The binder covers a mostly helical surface of a phosphoesterase, where nonpolar side chains and glycines lie among a few polar and basic residues. Every structure and effect described here is a computed prediction, and none rests on measured binding.

Target sequence: MRIGIFADTHDHLDNLRLAVERFNREQVELVLFAGDLVSTFAVPPLRKLQMPIIACFGDNEGNKVGLLAGFGLLKGKLAEAPVFWTTDDGTRFVITHMKRQLRGLTEEYDVAIFGHTHKPRIERDEAGRLLINPGETSGWTFGRPTIVLFDTTTRHAEVVDLLVPTATQPAP

Starting binder sequence: SKIKEFVKKAKEWAESLGIDTKNLTFQELLDVAVFYMVDEGIDLKKAKEFLKEIQEEYGSESYKKLTEKYLEFLEELYNQ

Structure prediction before any mutation:
Amino acid sequence: MRIGIFADTHDHLDNLRLAVERFNREQVELVLFAGDLVSTFAVPPLRKLQMPIIACFGDNEGNKVGLLAGFGLLKGKLAEAPVFWTTDDGTRFVITHMKRQLRGLTEEYDVAIFGHTHKPRIERDEAGRLLINPGETSGWTFGRPTIVLFDTTTRHAEVVDLLVPTATQPAP
Amino acid sequence: SKIKEFVKKAKEWAESLGIDTKNLTFQELLDVAVFYMVDEGIDLKKAKEFLKEIQEEYGSESYKKLTEKYLEFLEELYNQ
């Protein structure tokens, strides 16, 4: 099952549109979002997703009621972290915003998704569980807007840069 | 009234999504209303009329600029 993963859009609506466009082009079957969507102005771009979204809040949502209502127009879920989701192939996800929110969890999971640091990382913990930070879709902090494409069958995760500067990389 | 009945339905819709509607701010009421209008498939012209009526019934002079911003947001939501 192909999964799109992103976080920390922080109202960078142009880069949010790029992420949505990429997930649609890659034909991912589900999108996971690890918080910091911020405002309801993210809802129109998200409505263009061709697949369901499962999301948690981060620590910078200014209008949680509005975002919950806006998700009523989407195929998916928005809730306070942690959010547990098992895909049809039995892959168990936990979605948080901060890595520390994984502490003390009794629920079993294969893959943990989180954001907050704005730095993309793919790691395994001592139990062999996969830990994925997709980085920042905004690009505000480090100038590198990213998403992750993940395959549940192979457990392969790929960090994808959303920007390919046309002016600085001319085709032959 | 017609607008009070509309707002009641919008709140019921929001509650079906797990939202507590007892103490909405004015901006939260606008959000619930505009997303309900889109979900219900209300014609854009009528949706704008309802939004102006919400401002008249539930808003104040200090919220007029916010409501104008939400009229623009409503147009964006309908241009999907």

One side of the site comprises target residues T40, F41, V43 and P44, with R17 and R47 nearby, and is met mainly by binder helix 4. The other runs from target N63 to L73 and faces binder helices 1 and 2 and the loop between them. Binder F35 reaches both sides. Each variant is compared with the template, the best design up to that point, and all mutations are in the binder.

## I19E and E76M

When I19E and E76M are introduced into the starting design, predicted binding is greatly weakened. Loop residue I19 rests on target V65, L68 and A69. Glutamate keeps these contacts and adds a hydrogen bond to the A69 backbone, but it places a charge against nonpolar groups, which probably carries a desolvation cost. In helix 4, methionine still touches target P44 but cannot keep the salt bridge from E76 to target R17. Either mutation could be responsible, and neither is retained.

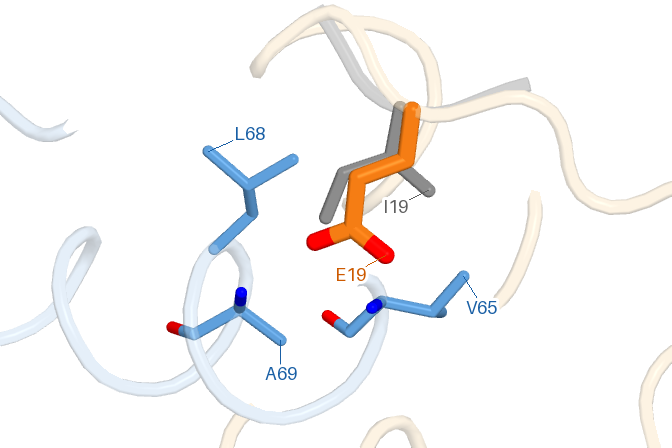
I19E beside target V65, L68 and A69, with the old side chain in gray, the new one in orange and target residues in blue. Only one of the repeated predictions is pictured each time, with dashes for its possible hydrogen bonds; the description keeps to bonds found in a majority of the models.

## D31M and E76A

The variant carrying D31M and E76A is predicted to associate less readily than the template. In helix 2, methionine gives up the hydrogen bond from D31 to target N63 and lies against target T40 and G66. Alanine at 76 loses both the salt bridge and the contact with target P44. New hydrogen bonds from binder Q80 to target P44 and R47 apparently do not compensate, and the template stands.

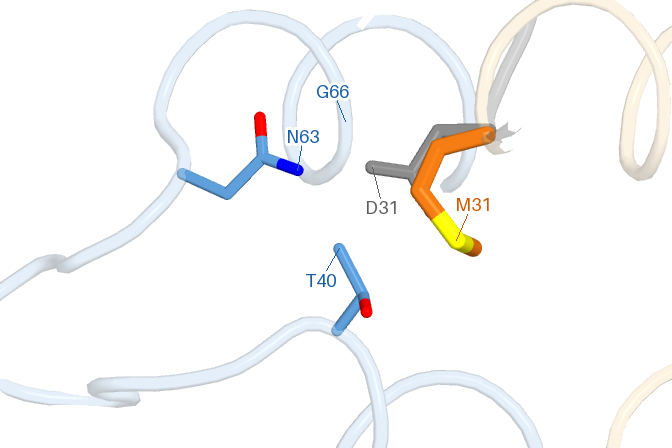
D31M with target T40, N63 and G66.

## Q27E and F73L

After Q27E and F73L, the modelled interface is plausibly more stable. Position 27, in helix 2, only grazes target N63 as either residue. Leucine at 73, in helix 4, keeps the phenylalanine's contacts with target F41 and P44 but no longer reaches T40, while binder Q80 gains hydrogen bonds to target R47 and the P44 backbone. A smaller nonpolar side chain may let the helix settle more comfortably, although the two mutations cannot be credited separately. Both enter the template.

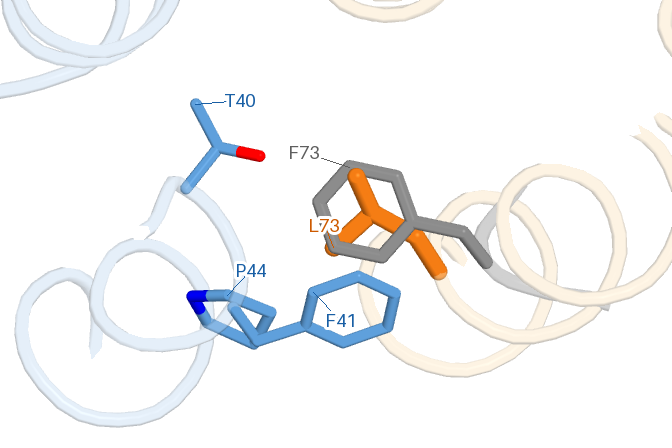
F73L with target T40, F41 and P44.

## K4R

With K4R in the new template, predicted binding is essentially unchanged. Neither basic residue makes a lasting contact with the target from this position in helix 1. The hydrogen bond between binder Q80 and target R47 disappears at no evident cost, suggesting that it contributes little. Lysine is kept.

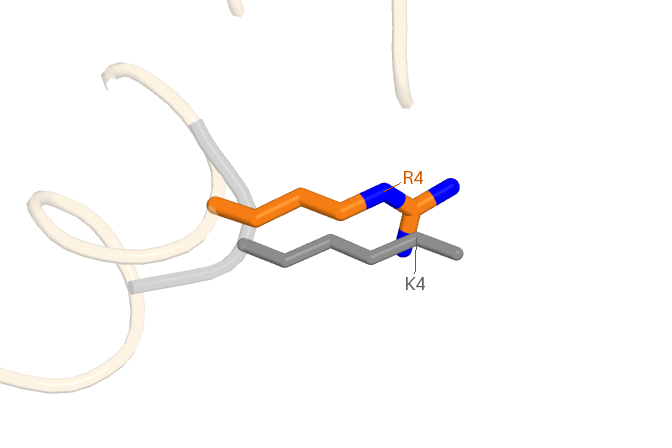
K4R, with no target residue near enough to be shown.

## I19A and L77Q

The I19A and L77Q variant is expected to associate far less readily than the template. Alanine at 19 still touches target V65 and L68 but falls short of A69. In helix 4, glutamine preserves the contact of L77 with target P44 and its backbone hydrogen bond to R47, and adds a second bond to that arginine as binder Q80 loses its own. Both mutations remove a branched hydrophobic side chain, so reduced nonpolar burial is a likely cause. The pair is discarded.

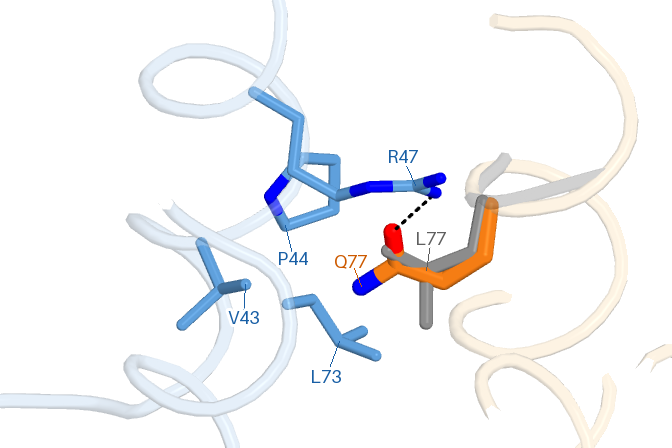
L77Q with target V43, P44, R47 and L73.

## D31S

The predicted interface after D31S is plausibly more stable. In the template, the aspartate hydrogen-bonds to target T40 and N63 and lies against T40 and G66. Serine keeps only the bond to N63, but binder Y70 now bonds to N63 as well and meets target F41, and binder L77 gains contact with target R47. A small, neutral hydroxyl may supply the polar interaction without burying a charge or crowding its neighbors, which would also fit the earlier result with methionine. D31S is carried forward.

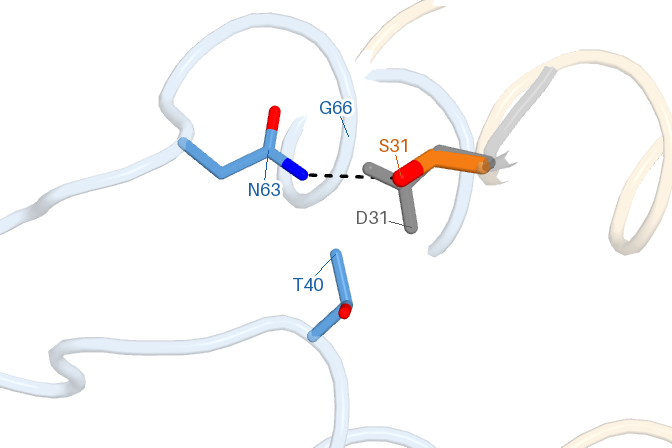
D31S with target T40, N63 and G66.

## K69Q

Introducing K69Q leaves computed binding much as it was. Lysine and glutamine both lie against target F41 from helix 4, so the contact probably depends on their methylene groups more than on a positive charge. The template keeps K69.

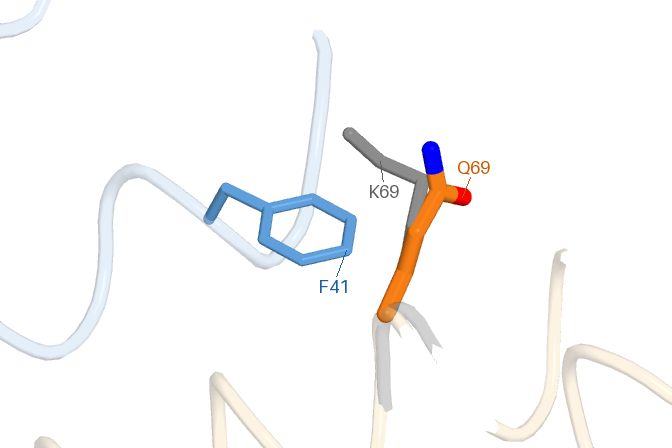
K69Q with target F41.

## V32S and L77N

With V32S and L77N, the binder is predicted to associate less readily. Position 32, in helix 2, merely brushes target V65 and A69 before and after. Asparagine at 77 trades the leucine's packing against target R47 for an extra hydrogen bond to it. Elsewhere, the salt bridge from binder E76 to target R17 is lost, as is the contact of binder Y70 with target F41. An amide again seems a poor substitute for leucine, though serine may also disturb helix 2. Neither mutation is adopted.

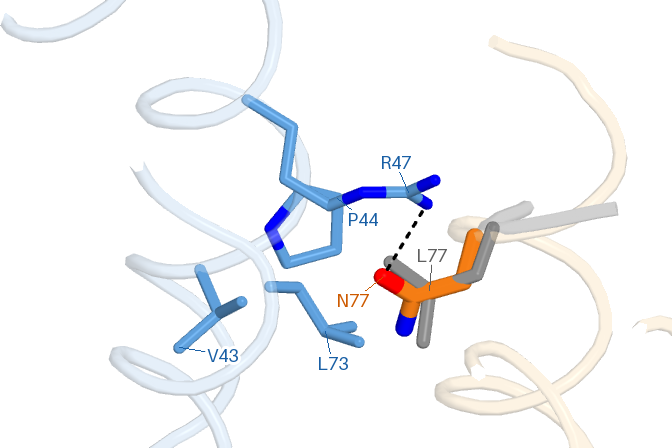
L77N with target V43, P44, R47 and L73.

## L73W

L73W yields a modelled interface that is plausibly much less stable. Tryptophan keeps the contacts with target F41 and P44 and extends to T40, but other helix 4 residues lose theirs: binder Y70 with target N63, E76 with P44, and L77 with R47. The indole is probably too bulky and displaces the helix, consistent with the gain seen when phenylalanine gave way to leucine. Leucine stays.

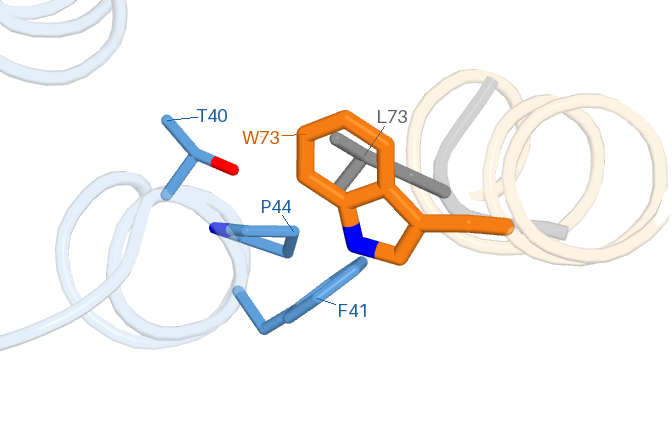
L73W with target T40, F41 and P44.

## V32I

When V32I is introduced, binding is predicted to remain about the same. The extra methylene turns a glancing approach to target V65 into a packing contact, but brings no apparent benefit. Valine is retained.

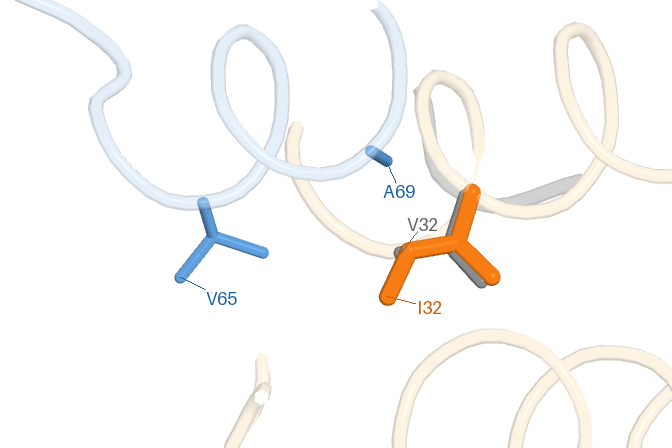
V32I with target V65 and A69.

## E28L

The E28L variant is computed to associate far less readily than the template. In helix 2, glutamate lies against target V65, and leucine keeps this contact while adding one with N63. These contacts do not explain so large a loss. The carboxylate may offer favorable electrostatics, or leucine may shield the polar N63 from water. E28 remains.

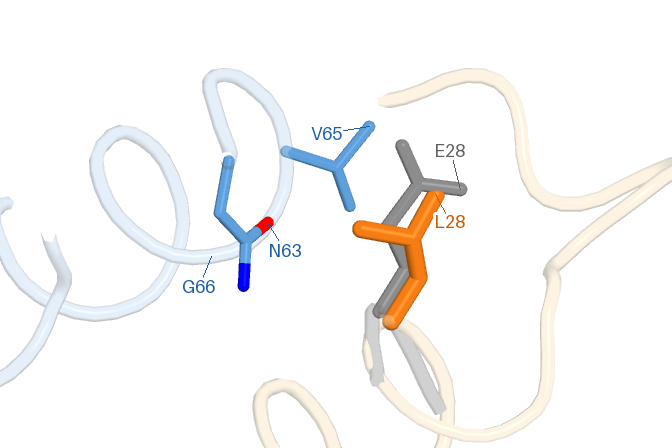
E28L with target N63, V65 and G66.

## I19T and L73Y

After I19T and L73Y, the predicted interface is plausibly far less stable. Threonine at 19 touches only target V65, leaving L68 and A69. Tyrosine at 73 still meets target F41 and P44 and hydrogen-bonds to the T40 backbone. As with tryptophan, however, binder Y70 loses its bond to target N63 and binder L77 its packing on R47. Poorer coverage at 19 and crowding at 73 may both contribute, and the template is unchanged.

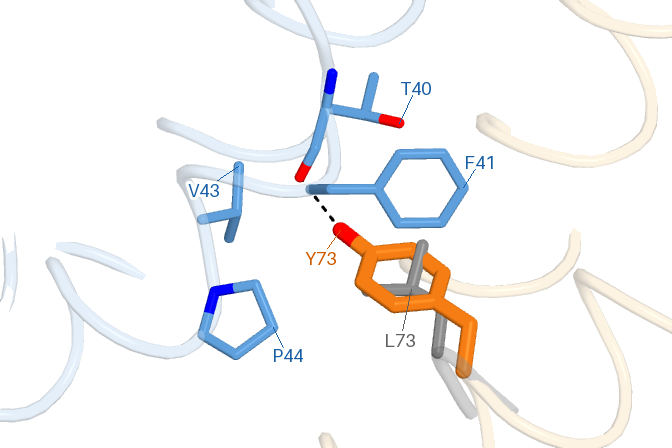
L73Y with target T40, F41, V43 and P44.

## Y63D

Placing Y63D in the template has essentially no effect on predicted binding. This helix 4 position has no persistent target contact as either residue, which probably explains why so large a chemical change is tolerated. Tyrosine is kept.

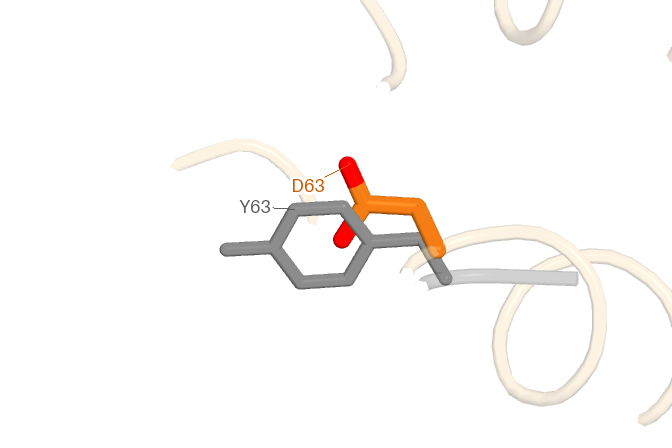
Y63D, with no target residue within drawing distance.

## L77Y

The L77Y variant is expected to associate less readily than the template. Tyrosine reaches target V43 and L73 in addition to P44 and R47, but the backbone hydrogen bond to R47 is lost. Binder Q80 also loses both its hydrogen bonds, and binder Y70 leaves target F41. The ring may gain its wider reach by shifting the end of helix 4, and it is not adopted.

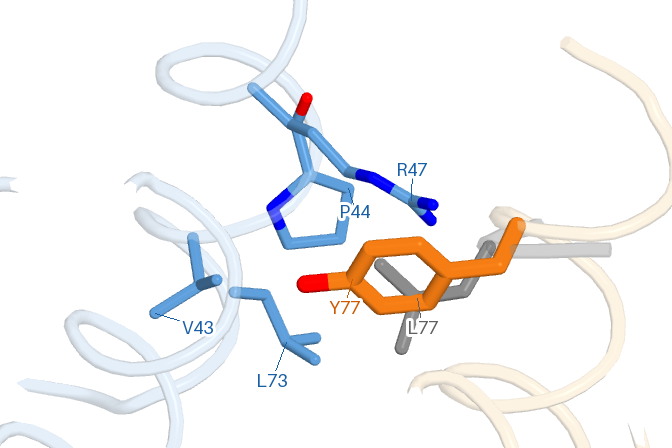
L77Y with target V43, P44, R47 and L73.

## W13Y and L73N

With W13Y and L73N, the computed interface is plausibly less stable. In helix 1, tyrosine maintains the tryptophan's contact with target A69 and adds a hydrogen bond to its backbone. Asparagine at 73 touches target F41 but no longer P44, and binder L77 loses its packing on target R47. Position 73 may need hydrophobic character as well as modest size, although W13Y could share in the loss. Both are set aside.

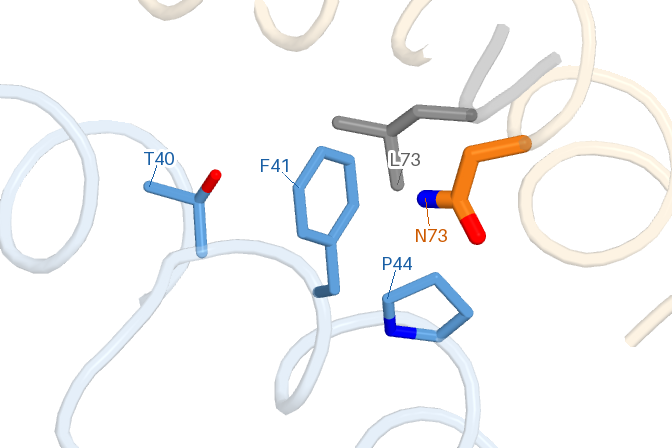
L73N with target T40, F41 and P44.

## F35I

When F35I is introduced, predicted binding is weakened. From helix 2, the phenylalanine spans target T40, V43, A69, G70 and L73, whereas isoleucine reaches only the last three. Binder L17 also leaves target G72, and the hydrogen bond to target T40 passes from binder Y70 to S31. The ring's length and flat face seem necessary to bridge the two sides of the site, and F35 is preserved.

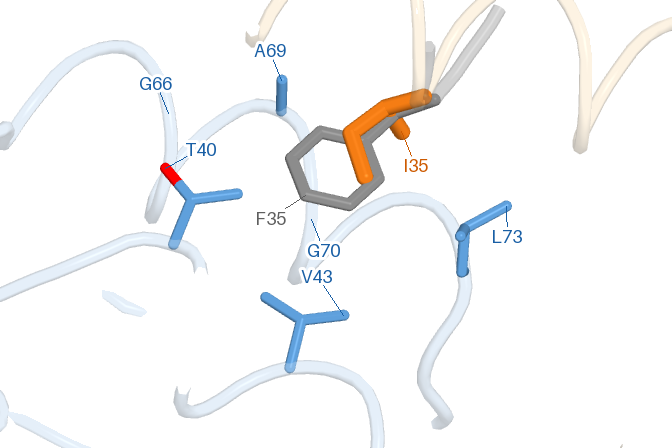
F35I with target T40, V43, G66, A69, G70 and L73.

## The resulting design

The best design overall carries Q27E, D31S and F73L. It is predicted to bind far better than the starting design, and its interface is modelled with confidence.

Final binder sequence: SKIKEFVKKAKEWAESLGIDTKNLTFEELLSVAVFYMVDEGIDLKKAKEFLKEIQEEYGSESYKKLTEKYLELLEELYNQ

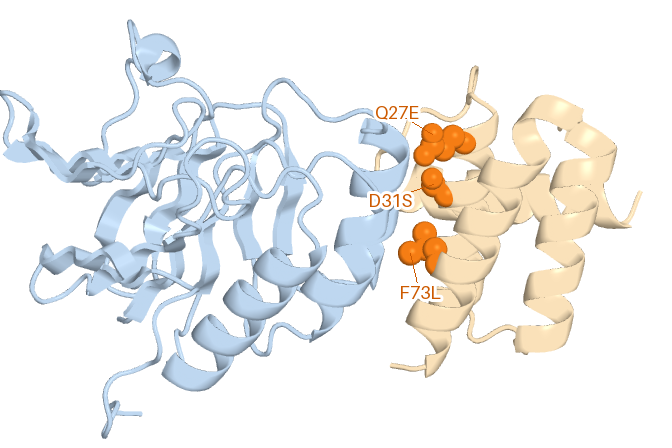
The final complex, with the target in pale blue, the binder in pale orange and the side chains that differ from the start as orange spheres.

The predictions favor a nonpolar center with closely matched side chains. On the binder, this means an aromatic ring at 35 to span the site, leucine at 73 against target F41 and P44, and leucine at 77 against target P44 and R47. Isoleucine at 19, covering target V65, L68 and A69, also appears important, although it is only ever replaced alongside another mutation.

Around this center, the models favor a small hydroxyl at binder position 31, which joins binder Y70 in bonding to target N63, and glutamate at 28. Glutamate at 76, paired with target R17, is probably worth keeping too, though its contribution is never isolated. Binder positions 4, 63 and 69 tolerate the substitutions tried, and position 32 accepts isoleucine.

The predictions argue against bulky aromatics at 73 or 77, leucine at 28, and polar or shortened replacements for the central hydrophobic residues. On this surface, an added contact or hydrogen bond seems of little value when it disturbs the packing around it.